Biochemist: The target is an ABM domain-containing protein from leotiomyceta: MGYVQRDAEGFVIGLEVPEDEFCVYGTIHAYPEHADALEAVYAQTNQLAKSEPGTLQYCISRDPDDATLFHMFEQYAGRAAFEQHNAQPIIQKLIQDQLFKGVKAVIVKPIPAPASAAR

The starting minibinder is: SKLMAKHRATLARIKELAGESDDANSPEIGALSRKLIHELHELIEHSKDPEEREFGRENRKQLQEVRGEIEKNPAFKSFSLPV

Structure prediction before any mutation:
Amino acid sequence: MGYVQRDAEGFVIGLEVPEDEFCVYGTIHAYPEHADALEAVYAQTNQLAKSEPGTLQYCISRDPDDATLFHMFEQYAGRAAFEQHNAQPIIQKLIQDQLFKGVKAVIVKPIPAPASAAR
Amino acid sequence: SKLMAKHRATLARIKELAGESDDANSPEIGALSRKLIHELHELIEHSKDPEEREFGRENRKQLQEVRGEIEKNPAFKSFSLPV
Repeated sequence: MGYVQRDAEGFVIGLEVPEDEFCVYGTIHAYPEHADALEAVYAQTNQLAKSEPGTLQYCISRDPDDATLFHMFEQYAGRAAFEQHNAQPIIQKLIQDQLFKGVKAVIVKPIPAPASAAR
Repeated sequence: SKLMAKHRATLARIKELAGESDDANSPEIGALSRKLIHELHELIEHSKDPEEREFGRENRKQLQEVRGEIEKNPAFKSFSLPV
């Protein structure tokens, strides 16, 4: 079971991820003067995520019309995988550097493959 | 100044809530942190007073440290950000 708490503007102020597989869709709202620096970090984390076993999908993209807006699609095998991803030094530094004013996100459940395809 | 005193009080409140090691405090810590992050950003990037800019940078550093400690504390299950 996942849980997201939000402020009046919809920005995440608290997040408890599910123990089992989940997806995150959202947006990262950069400060204008930090947006290019944020892109450079996300170029690195997009690559890092490819080597993380429990990070099943990780794709951060920059909006073509709003240079301060980034789009997030992430999928994790579960809480343990999310915590391992979140504990990476580059991810911790990203959170601490505060290049963005906030994140808006939903936690959703991946739709399972049909039984015949899962084989 | 009055603004700086307000921001010091907000940071002190965050530290107090974090020190209780109670996940019920995670939403309030998150809300105060988000507000303070924005206010400190305004001081650092837009204040014409060098003293306010330095105050902003010092308090941002302290907030970063407090957040790091909260994220390492197993009591705070609800504090993570998806990034």

Structural biologist: All the structures and binding outcomes here are computed predictions, with no measurements behind them.

Biochemist: What is the expected affinity change for the binder's R34D variant?

Structural biologist: A large decrease. R34, on helix 2, forms salt bridges with the target's D7 and E9, rests against F11 and hydrogen-bonds to the K101 backbone. Aspartate yields no reliable complex, probably because it is too short and repels those acids.

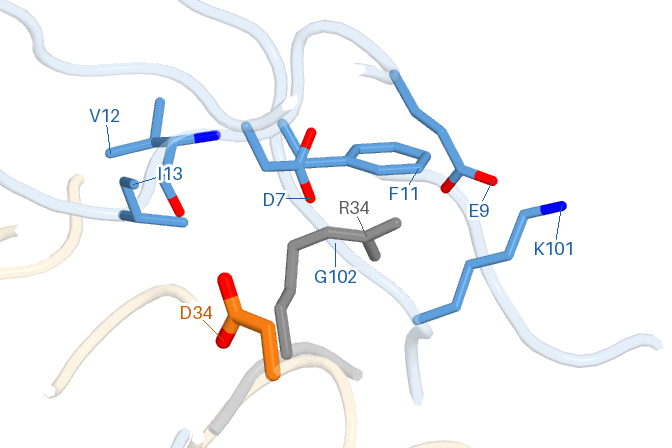
R34D, with the old side chain gray, the new one orange, and target residues including D7, E9, F11 and K101 blue. Only one of the repeated predictions is pictured each time, with dashes for its possible hydrogen bonds; the text goes by what most predictions agree on, which may be fewer bonds.

Biochemist: Is R67I worth making in the starting design?

Structural biologist: Probably, yes. A gain in binding is predicted. On helix 3, R67 only grazes the target's I95 and Q98. Isoleucine sits against target Q96, and binder E71 now meets target I95, suggesting that a compact hydrophobic residue lets the helix settle. This becomes the best design so far.

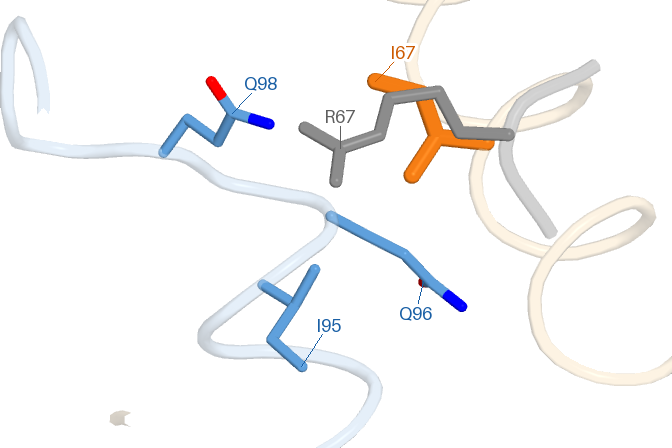
R67I beside target I95, Q96 and Q98.

Biochemist: Does that design bind better with R34E+L81T?

Structural biologist: No, it is predicted to bind far worse, with no dependable docking. Glutamate reverses the charge facing target D7 and E9, while threonine replaces a leucine in the binder's tail loop that contacts target V12 and F100. Either could hurt.

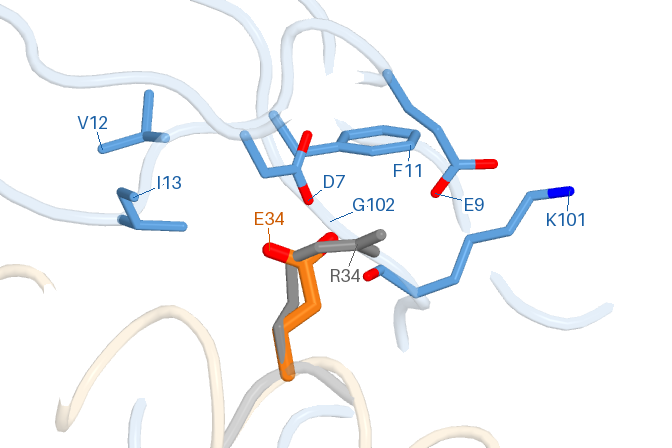
R34E overlaid on the earlier pose, near target D7, E9 and F11.

Biochemist: True or false: P27S+H41R would boost affinity.

Structural biologist: False; predicted affinity drops steeply. On helix 2, P27 leans on target Q5, while H41 lies against target Y31 and hydrogen-bonds to E33. The variant cannot be placed with confidence, so I can't apportion blame.

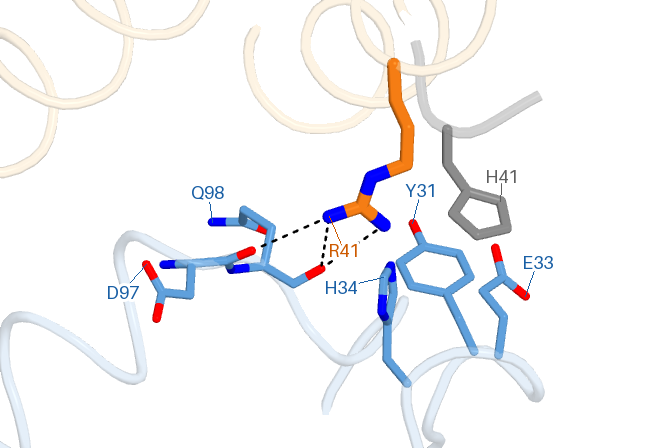
H41R near target Y31, E33 and H34.

Biochemist: What change is expected from S78G+L81V+P82A?

Structural biologist: A large decrease in predicted affinity. In the tail, G78 keeps the backbone hydrogen bond to target L15. But P82 nestles among target L15, V24, M72 and V103, whereas alanine reaches M72 and F82. Binder position 81 also leaves target V12 and F100 for N86 and I95. The smaller side chains may underfill this hydrophobic site.

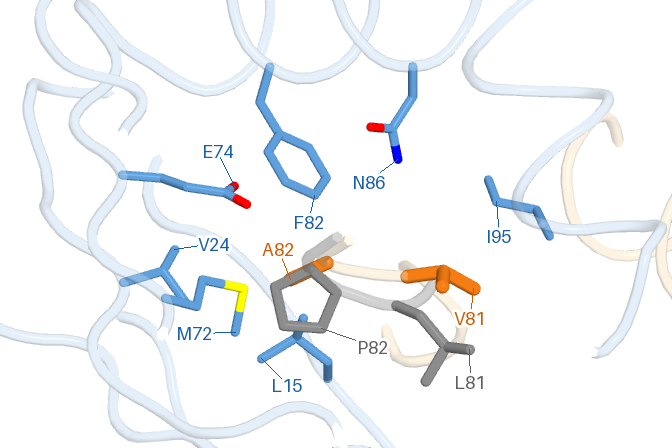
P82A and L81V among target L15, V24, M72, F82, N86 and I95.

Biochemist: I'm thinking about A31I+H41M+R60T. Worth it?

Structural biologist: Probably not; binding is predicted to fall sharply, and no convincing complex emerges. Isoleucine may crowd target I13, where helix 2's small A31 fits, and methionine cannot reproduce H41's hydrogen bond to target E33. R60, on helix 3, only brushes target H34.

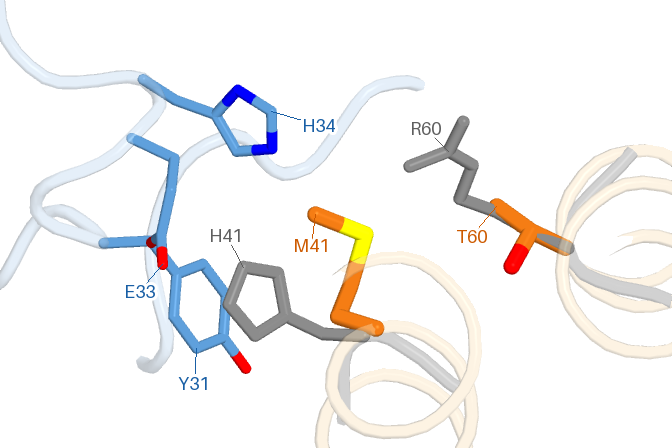
H41M and R60T overlaid on the earlier pose, with target Y31, E33 and H34.

Biochemist: Does the binder do better with L81T alone?

Structural biologist: No, modelled binding is worse. Threonine touches target V103 instead of V12 and F100, and the binder's S80 loses its hydrogen bond to target N86. As with valine earlier, a short side chain seems unable to span leucine's site.

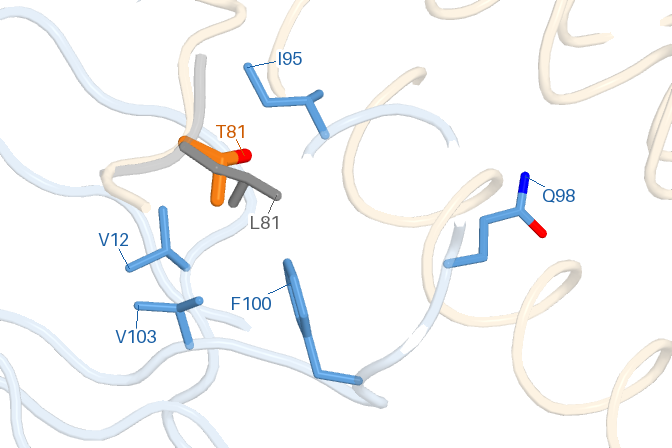
L81T near target V12, F100 and V103.

Biochemist: True or false: R34I+H38R+H41F would raise affinity.

Structural biologist: False; computed affinity goes far down, with no trustworthy pose. Helix 2 gives up the side chains that pair with target D7 and E9 and hydrogen-bond to target Y31, through H38, and E33, through H41. Their separate costs are unresolved.

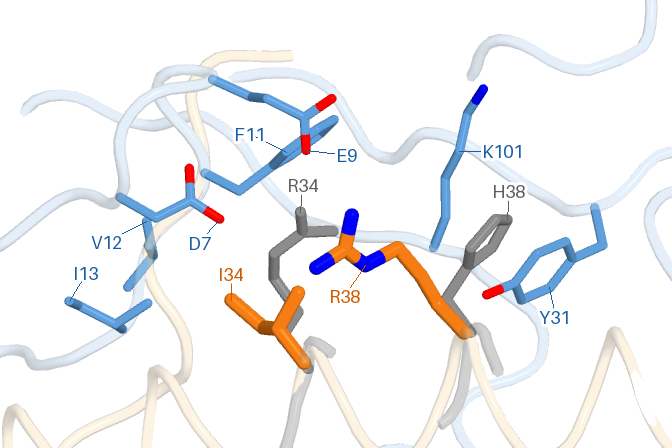
R34I and H38R overlaid on the earlier pose, near target D7, E9, Y31 and K101.

Biochemist: What is the expected affinity change for R60K+E71L+S80P?

Structural biologist: An increase, making this the best design so far. L71 on helix 3 covers target Q92 as well as I95, plausibly suiting that surface better than a charged glutamate. K60 stays peripheral, and P80 gives up serine's hydrogen bond to target N86. This round doesn't isolate which swap helps.

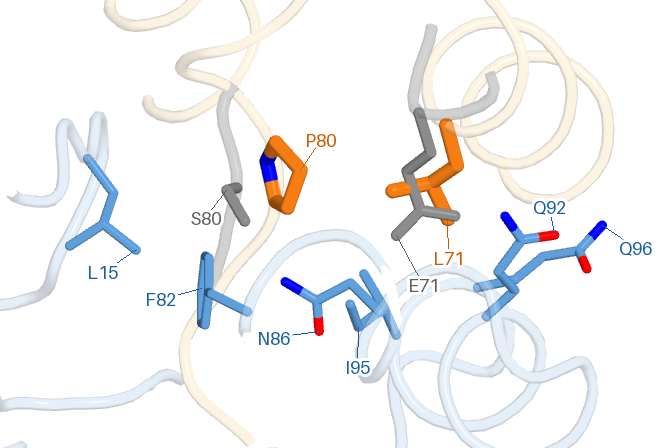
E71L and S80P with target L15, N86, Q92 and I95.

Biochemist: Would P27V+S78G+V83N be worth adding?

Structural biologist: Probably not; binding is predicted to fall. V27 retains proline's contacts with target Q5 and I13, but G78 this time loses the backbone bond to target L15. The terminal V83 lies against target L94, I95 and F100, while asparagine moves to F82, H85 and N86. Its new hydrogen bonds may not repay the lost hydrophobic packing.

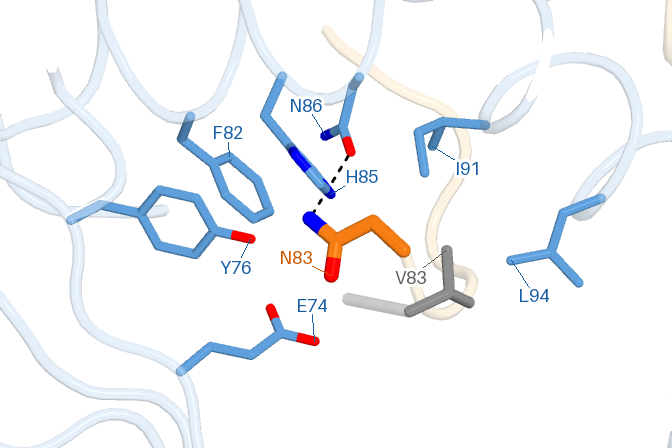
V83N among target F82, H85, N86 and L94.

Biochemist: Does the binder bind better with L71E?

Structural biologist: No, far worse in the prediction, with no settled pose. This lone swap supports a role for leucine's packing against target Q92 and I95. Earlier designs do dock with E71, so the size of the penalty may depend on having K60 or P80 in the binder.

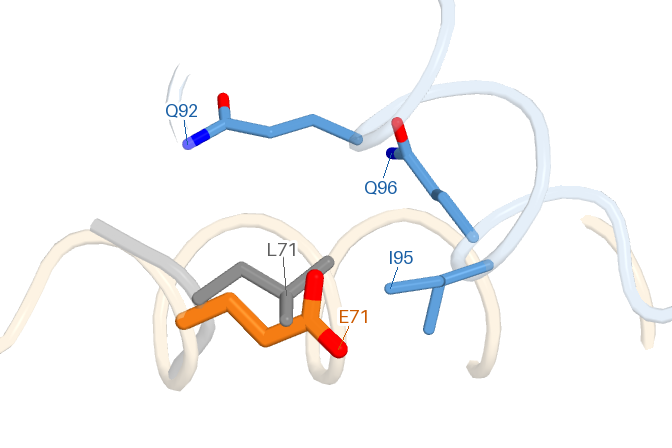
L71E overlaid on the earlier pose, beside target Q92, I95 and Q96.

Biochemist: True or false: I37F+P80S would boost affinity.

Structural biologist: True, predicted affinity goes up. F37 on helix 2 offers a broader face to the same target residue, Q98. Restored S80 sits against target L15 and hydrogen-bonds to N86, and binder H38 regains its bond to target Y31, though binder I67 loses its packing. Either swap could be responsible, and both enter the best design so far.

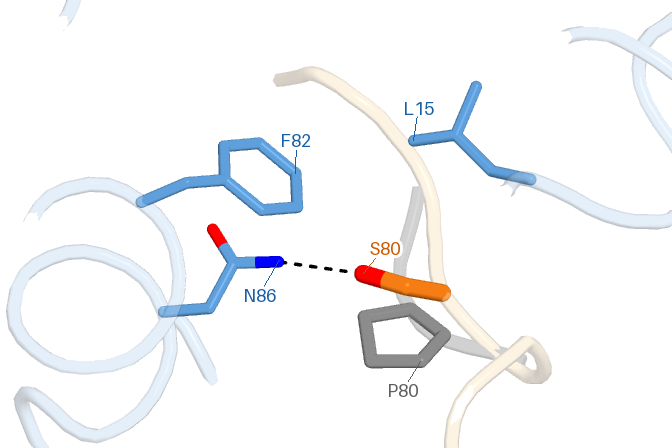
P80S beside target L15, F82 and N86.

Biochemist: What affinity change is expected with D23N+H38V+G68S?

Structural biologist: None to speak of is predicted. N23 removes a helix 2 negative charge near target E16, V38 trades the bond to target Y31 for contact with K101, and S68 on helix 3 hydrogen-bonds to target Q96. These effects may be small or may cancel, and the swaps aren't kept.

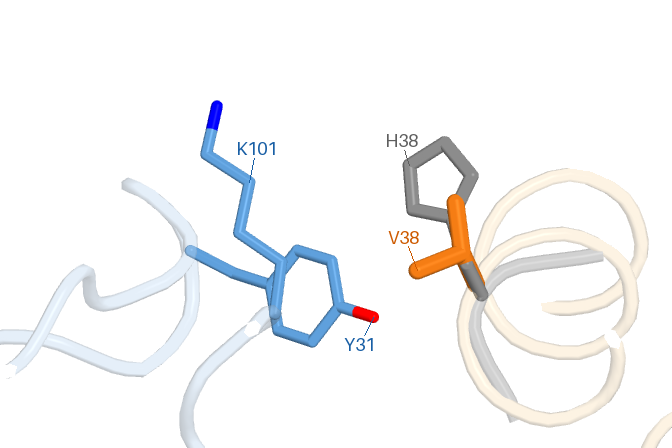
H38V with target Y31 and K101.

Biochemist: How about R34I+K77N+V83I? Worth it?

Structural biologist: Probably not; a steep fall in binding is predicted, without a credible complex. The binder's loop residue K77 only skims target L15 and E16, and I83 stays hydrophobic. Losing the salt bridges to target D7 and E9 is my main suspect, though extra bulk at the tail's tip could contribute.

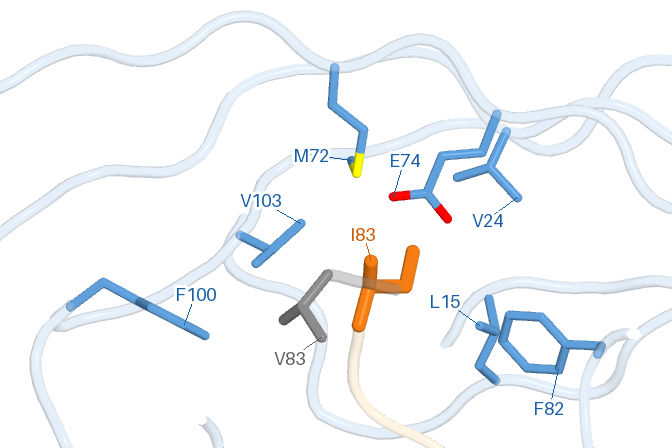
V83I among target L15, V24, M72, F100 and V103.

Biochemist: Is binding better with R34V+F37W+S80D?

Structural biologist: No, it is computed to be far worse, and the binder's placement is uncertain. Valine cannot pair with the target's acids, tryptophan may be too large beside target Q98, and aspartate brings charge next to the target's hydrophobic L15.

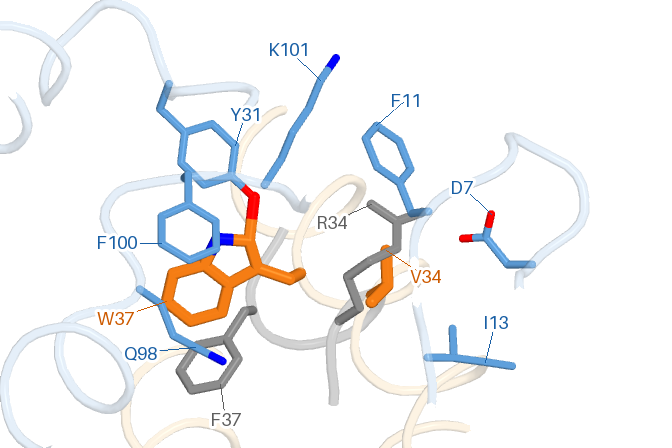
R34V and F37W near target D7, F11, Q98 and F100.

Biochemist: True or false: F37L+E45K+P82K would improve affinity.

Structural biologist: False; expected affinity drops a long way. L37 still meets target Q98, and K45 on helix 2 removes a like-charge pairing with target E33. But K82 abandons proline's hydrophobic pocket for target N86 and I95, while binder S80 loses its bond to N86 and binder L81 leaves target V12. The disturbed tail probably outweighs any electrostatic benefit.

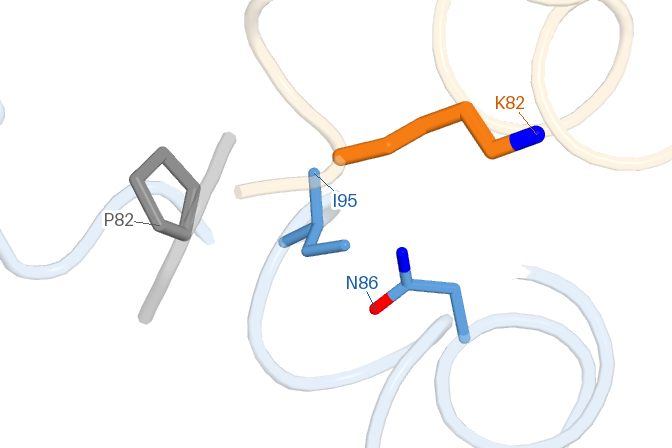
P82K near target N86 and I95, with the old binder overlaid on the new pose.

Biochemist: Which design comes out best overall?

Structural biologist: The one from round twelve, carrying I37F+R60K+R67I+E71L and predicted to bind far better than the start: SKLMAKHRATLARIKELAGESDDANSPEIGALSRKLFHELHELIEHSKDPEEREFGRENKKQLQEVIGEILKNPAFKSFSLPV

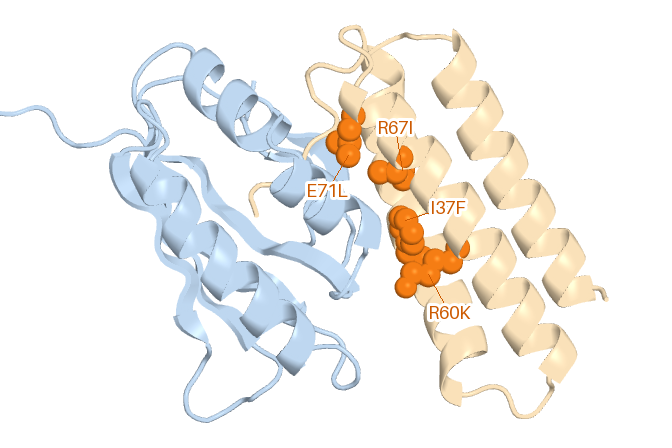
The final complex, with the target pale blue, the binder pale orange and side chains differing from the start as orange spheres.

Biochemist: So what does this target want from a binder?

Structural biologist: On helix 2, the predictions favor R34 reaching the target's D7 and E9. They also lean toward a small A31 by target I13, F37 against target Q98 and H41 by target Y31 and E33, though that evidence comes from combined swaps. On helix 3, they favor isoleucine over arginine at 67, and a hydrophobic L71 against target I95.

In the tail, they favor nonpolar L81, P82 and V83 filling the target surface lined by V12, L15, V24, M72, L94 and F100, with binder S78 and S80 hydrogen-bonding to the target's L15 backbone and N86. Of those tail residues, only L81 is tested alone. The predictions argue against replacing R34, putting glutamate back at 71, and making the tail's hydrophobic residues smaller, polar or charged.